# Mutating a nanobody against a LamG domain-containing protein

Target, a LamG domain-containing protein or one domain of it: MEFWVKKDKIQWNDGLIEVLVNLTSKNKNGSIFIVKDSDNKLKFFHVLLGKGRTNVELDVSDLSSSETHHIAATWSVSKKETALYIDGGKKIAKSKIKY

Starting binder, a 121-residue nanobody: QVQLVESGGGLVQAGGSLRLSCAASGFTFSGHPMYWYRQAPGKEREWVAAINKGGDSTRYADSVKGRFTISRDNAKNTVYLQMNSLKPEDTAVYYCNVRYVNEDIPLNSYWGQGTQVTVSA

Predicted starting complex, target first:
Amino acid sequence: MEFWVKKDKIQWNDGLIEVLVNLTSKNKNGSIFIVKDSDNKLKFFHVLLGKGRTNVELDVSDLSSSETHHIAATWSVSKKETALYIDGGKKIAKSKIKY
Amino acid sequence: QVQLVESGGGLVQAGGSLRLSCAASGFTFSGHPMYWYRQAPGKEREWVAAINKGGDSTRYADSVKGRFTISRDNAKNTVYLQMNSLKPEDTAVYYCNVRYVNEDIPLNSYWGQGTQVTVSA
């Protein structure tokens, strides 16, 4: 999935929680969240109820709030990988899926 | 168990001041940002102010900037909202809020019961 965060919509270094994506499956067995957490990291969660979660995170405290930023989040069951990309890969984090 | 208890609401004339308090328990208060919201009759609940865990970063809705001040006392587990230059349009129930990010439900959100603020012309 991918989307843009327009300039002046979010403060990346304010120590506050901002939810960017919150998608829950229709039976509530799985959820996808992208959140700027209070530690000033952008976190991507893929959560399976009763199985656990996968997450990947990037420090975003240095992003300029006066600029528009591109966010991409990917997950691949076949590659057992989740990933988070900022600005076409200027910042990248990857994590293994363990379920 | 997370508990948030707001106080300090009341009836005040336009131009007056009130100070709201929110006493918090059941979590590590000093580790979390805190929020104030309000809900006027027939309207959706709207964000008013936010403060980070250390108290050194604050944000306000445009409608209250320059009139309202959020603060916190981590030794007393209390967050405050100082409301000055009150207007009739500030009439609402004011709610204190805390949020967590965790493994099972990545966003937990807890609310107090609210305190009524009524501003008369």

The site combines a target loop, Asp14 through Ile17, with strands bearing Phe33, Val35, Phe45, Val47 and Arg53. The binder's CDR1 and CDR2 lie against the loop, while CDR3 reaches across the strands. Numbering is sequential along each chain and follows no antibody scheme. Every structure and outcome here is computed, not measured.

## Round 1

Tyrosine in place of Pro33, tryptophan in place of Tyr35 and tyrosine in place of Arg99 sharply reduce predicted affinity. All three original residues touch target Ile17, with Tyr35 hydrogen-bonding to its backbone. The variant has no reliable pose, perhaps because the new rings crowd the loop.

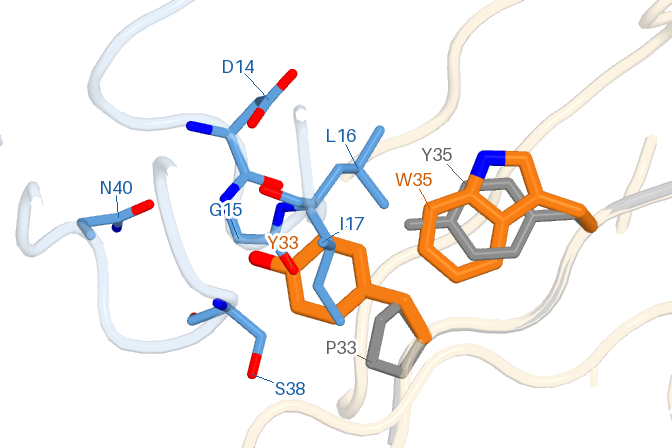
Tyr33 and Trp35 are laid onto the earlier pose near target Leu16, Ile17 and Ser38, with old side chains gray, new ones orange and target residues blue. Only one of the repeated predictions is pictured each time, with dashes for its possible hydrogen bonds; the description keeps to bonds found in a majority of the models.

## Round 2

Isoleucine in place of Pro33, glutamate in place of Tyr35 and tyrosine in place of Ile51 are predicted to be highly detrimental. No convincing complex forms. Ile51 only grazes target Leu16, so disturbing the other two, which hold the loop, seems the likelier cause.

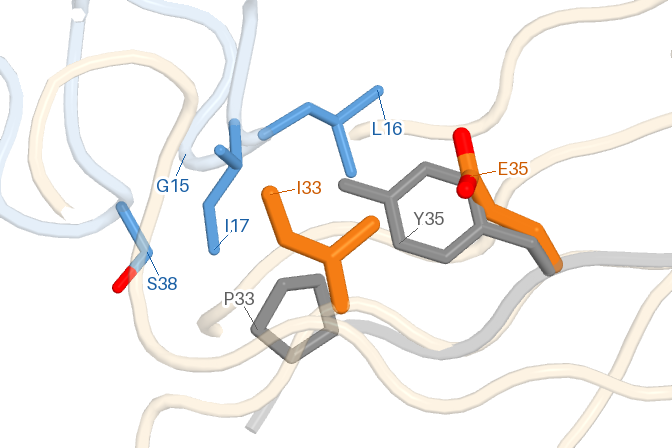
Ile33 and Glu35 are laid onto the earlier pose beside target Leu16 and Ile17.

## Round 3

With serine in place of Asn102, isoleucine in place of Glu103 and glutamate in place of Asp104, the binder roughly matches the working design in predicted binding. Position 103 trades packing on target Arg53 for Phe45 and Asn55, possibly an even exchange. Its neighbors gain only glancing contacts, and the mutations are set aside.

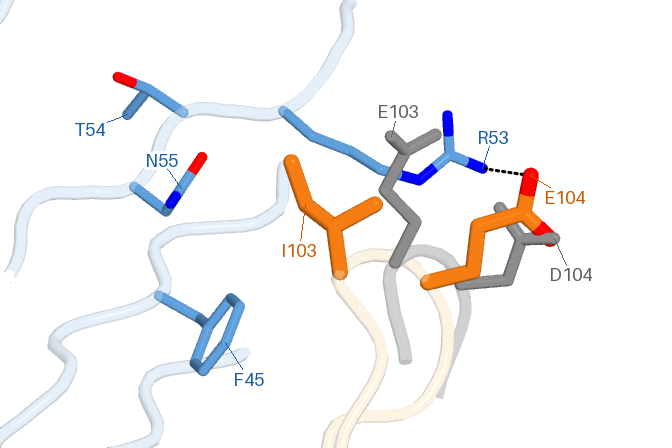
Ile103 and Glu104 appear with target Phe45, Arg53 and Asn55.

## Round 4

The next variant has leucine in place of Ala50, arginine in place of Pro106 and isoleucine in place of Leu107; computed affinity falls steeply. The original residues rest on hydrophobic target surface: Ala50 on Leu16, Pro106 on Phe33, Phe45 and Val47, and Leu107 on Val19. The pose becomes uncertain. Burying arginine's charge is a plausible cost, though three changes share the result.

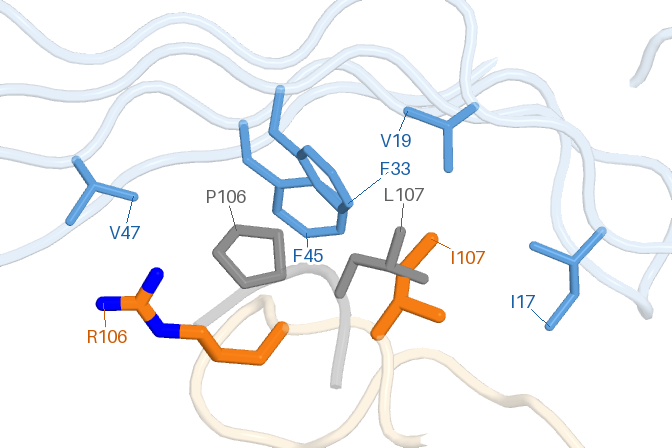
Arg106 and Ile107 appear with target Val19, Phe33, Phe45 and Val47.

## Round 5

Serine in place of Tyr35, asparagine in place of Arg59 and aspartate in place of Glu103 reduce predicted affinity. The hydrogen bond to target Ile17 disappears, as do Arg59's salt bridge to target Asp14 and its packing on Gln11. Asp103 merely brushes the strands. Each replacement is shorter and apparently lacks the reach.

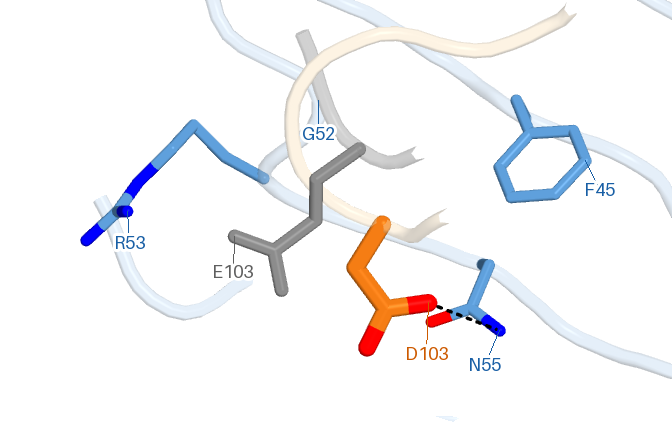
Asp103 appears with target Phe45, Arg53 and Asn55.

## Round 6

Aspartate in place of Asn52, arginine in place of Ser57 and glutamate in place of Asp104 are predicted to be neutral. Position 52 still packs on target Gly15, position 57 shifts its hydrogen bond from the backbone of target Asp14 to that of Asn13, and Glu104 gains a backbone hydrogen bond with target Arg53. With no net benefit, none is kept.

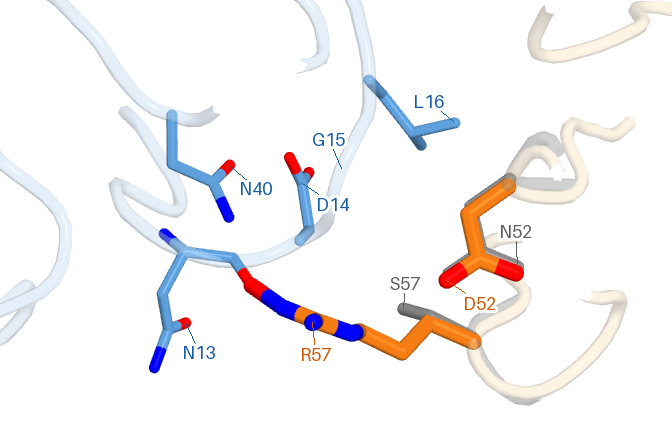
Arg57 and Asp52 appear with target Asn13, Asp14 and Gly15.

## Round 7

Carrying aspartate in place of Asn52, alanine in place of Val101 and aspartate in place of Leu107, the binder badly underperforms the working design in the model. No dependable pose emerges. Asp52 is tolerated in round 6, so suspicion falls on shrinking Val101, which packs on target Val35, Asp37 and Phe45, or placing a charge beside target Val19.

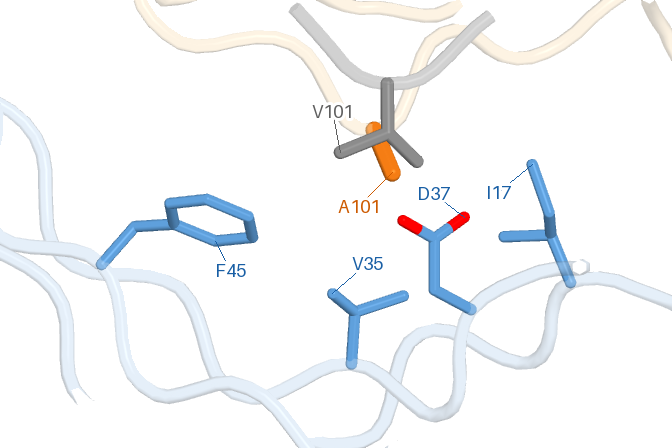
Ala101 appears with target Ile17, Val35, Asp37 and Phe45.

## Round 8

With lysine in place of Arg99 and leucine in place of Pro106, computed affinity increases. Leu106 meets the same target residues as proline, Phe33, Phe45 and Val47, and may fill that hydrophobic patch better. Lys99 touches target Ile17 more lightly, and binder Leu107 leaves target Val19. Neither mutation is tested alone; both enter the working design.

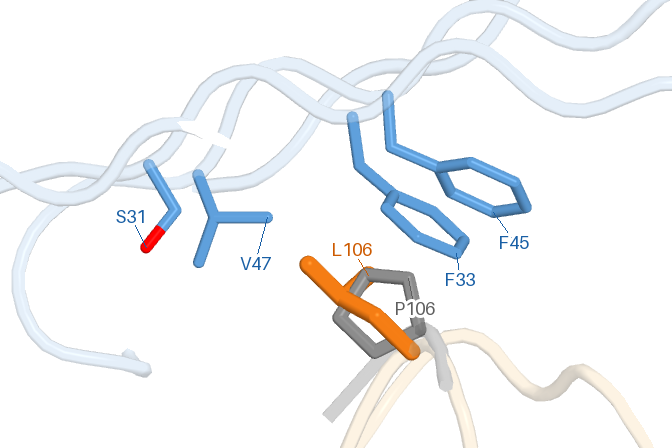
Leu106 appears with target Phe33, Phe45 and Val47.

## Round 9

Histidine in place of Asn52, phenylalanine in place of Arg59 and arginine in place of Lys99 greatly reduce predicted affinity. The binder cannot be placed with confidence. Arg99 simply restores the starting residue, which points toward the new rings: one replaces the contact with target Gly15, and the other cannot form a salt bridge with Asp14.

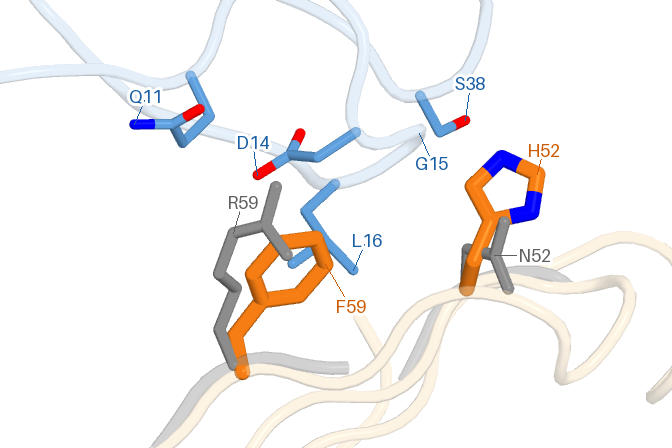
Phe59 and His52 are laid onto the earlier pose near target Gln11, Asp14, Gly15 and Leu16.

## Round 10

Alanine in place of both Arg59 and Leu106 is predicted to be detrimental. Ala59 loses target Asp14 and Gln11 and only skims Leu16. Ala106 keeps target Phe33 and Phe45 but no longer reaches Val47. Either truncation could account for the loss.

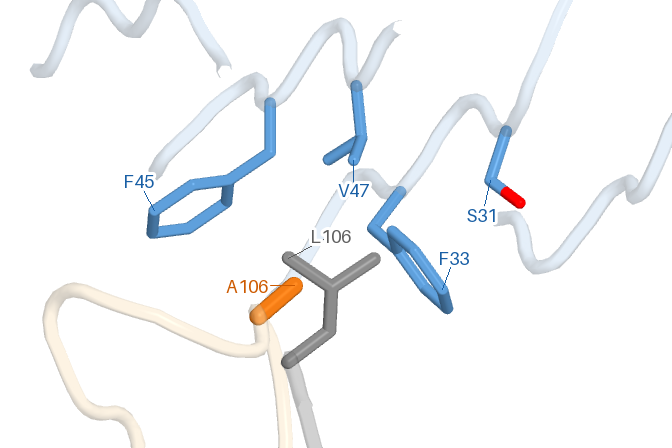
Ala106 appears with target Phe33, Phe45 and Val47.

## Round 11

Given valine in place of Ser57, phenylalanine in place of Tyr100 and isoleucine in place of Glu103, the binder outperforms the working design in predicted binding. Ile103 retains the packing and backbone hydrogen bond that Glu103 now makes with target Arg53, and adds Phe45, Thr54 and Asn55. Val57 gives up the hydrogen bond to target Asp14, and Phe100 has no lasting contact. Elsewhere, binder Pro33 and Arg59 lose target Ile17 and Gln11, respectively.

Broader packing at 103 may explain the gain, although Ile103 also features in the neutral round 3. All three mutations carry forward.

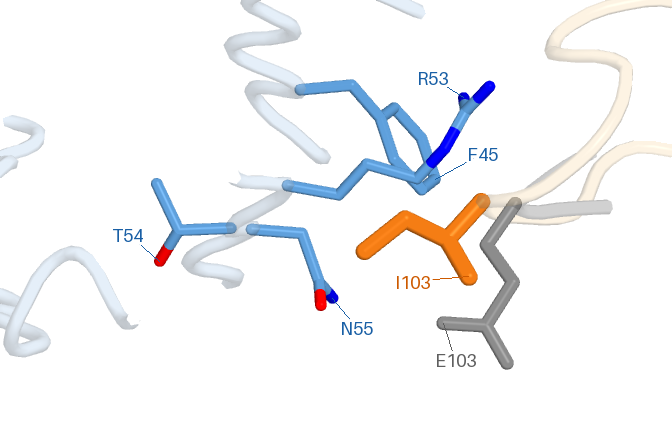
Ile103 appears with target Phe45, Arg53, Thr54 and Asn55.

## Round 12

This variant has serine in place of Asn102, glutamate in place of Asp104 and glutamate in place of Ser109; modelled affinity rises. Position 102 still grazes target Phe45, position 104 loses a backbone hydrogen bond with target Arg53, and Glu109 makes no stable contact. Binder Arg59 regains target Gln11, but the contacts do not really explain the improvement. All three are kept.

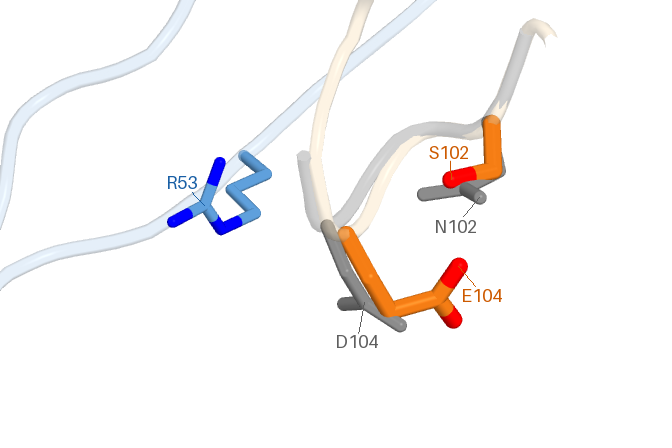
Glu104 and Ser102 appear with target Arg53.

## Round 13

Asparagine in place of Gly31, serine in place of Gly54 and serine in place of Asp56 leave predicted affinity about level. None holds a target contact before or after, though binder Arg59 slips off target Gln11. The working design stands.

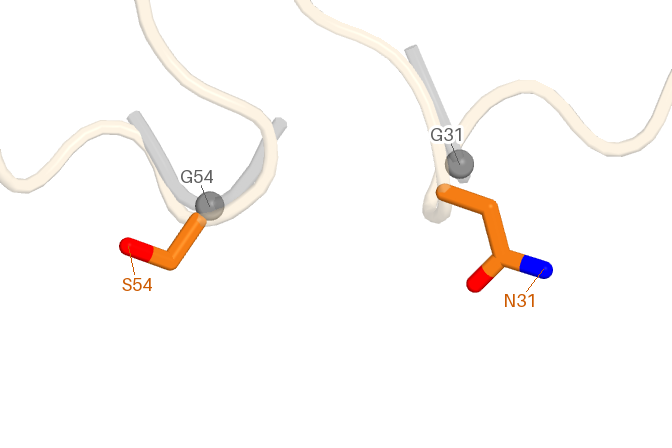
Asn31 and Ser54 are shown, with no target residue close enough to draw.

## Round 14

Serine in place of Asp56, threonine in place of Ile105 and arginine in place of Asn108 are predicted to be neutral. Neither old nor new residues steadily engage the target, which probably explains why even charge changes matter little. They are not retained.

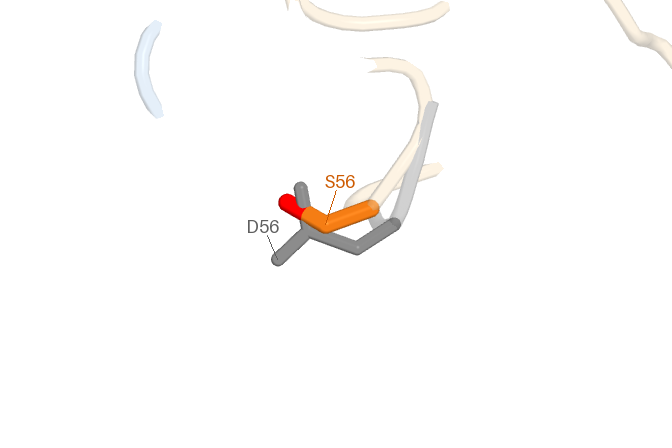
Ser56 is shown, with no target residue near enough to draw.

## Round 15

With glycine in place of Ala50, aspartate in place of Arg59 and phenylalanine in place of Ile103, the binder underperforms the working design in the model. Gly50 nearly loses target Leu16, and Asp59 turns the salt bridge with target Asp14 into a close pair of negative charges. Phe103 preserves isoleucine's contacts, so the loss more likely arises at the loop.

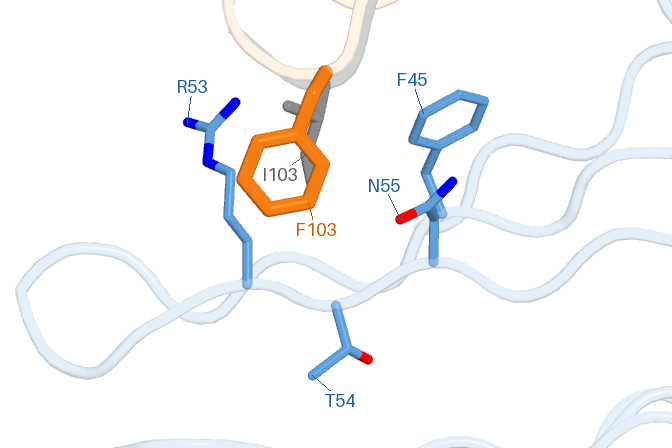
Phe103 appears with target Phe45, Arg53, Thr54 and Asn55.

## Round 16

With phenylalanine in place of Tyr35, arginine in place of Lys99 and aspartate in place of Ser102, computed affinity decreases. Lacking a hydroxyl, Phe35 cannot hydrogen-bond to target Ile17, and binder Val101 loses that residue too. Positions 99 and 102 keep their contacts. Binder Pro33 gains target Leu16 and Glu104 forms a salt bridge with target Arg53, but these evidently do not compensate.

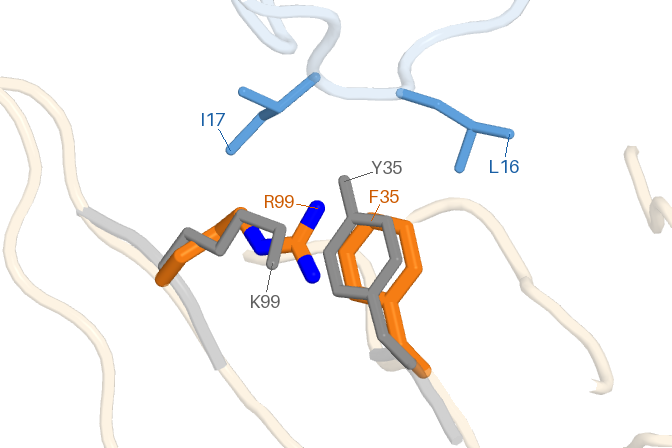
Phe35 and Arg99 appear with target Leu16 and Ile17.

## What this target wants

The best design is that of round 12, with a confidently modelled interface and far better predicted binding than the start. It carries Val57, Lys99, Phe100, Ser102, Ile103, Glu104, Leu106 and Glu109.

Final sequence: QVQLVESGGGLVQAGGSLRLSCAASGFTFSGHPMYWYRQAPGKEREWVAAINKGGDVTRYADSVKGRFTISRDNAKNTVYLQMNSLKPEDTAVYYCNVKFVSIEILLNEYWGQGTQVTVSA

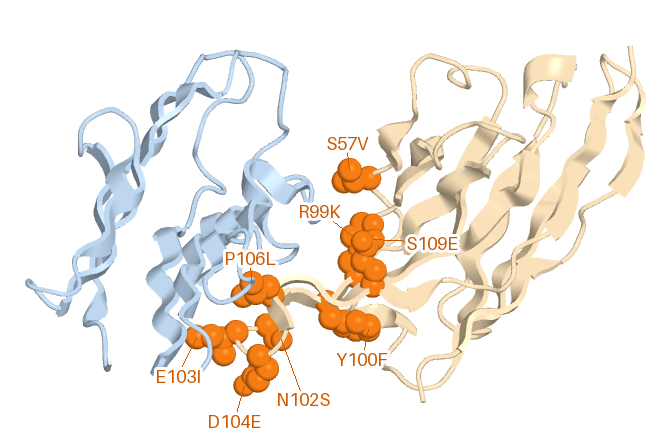
The final complex shows the target in pale blue, the binder in pale orange and the changed side chains as orange spheres.

At the target loop, the predictions favor binder Tyr35, whose hydroxyl reaches the Ile17 backbone, and Arg59, whose length and charge suit Asp14. Every variant replacing either fares worse, though always alongside other mutations. Compact Pro33 and Ala50 remain against target Ser38 and Leu16, with Lys99 on Ile17.

Across the strands, the predictions favor aliphatic side chains: binder Val101 on target Val35 and Phe45, Ile103 spanning Phe45 and Arg53 through Asn55, Leu106 on Phe33, Phe45 and Val47, and Leu107 on Phe33.

They argue against new bulky rings beside the loop, negative charge facing target Asp14, charges at binder positions 106 and 107, and trimming 101 or 106 to alanine. Binder positions 31, 54, 56, 105 and 108 appear tolerant, but the changes tried there bring no predicted gain.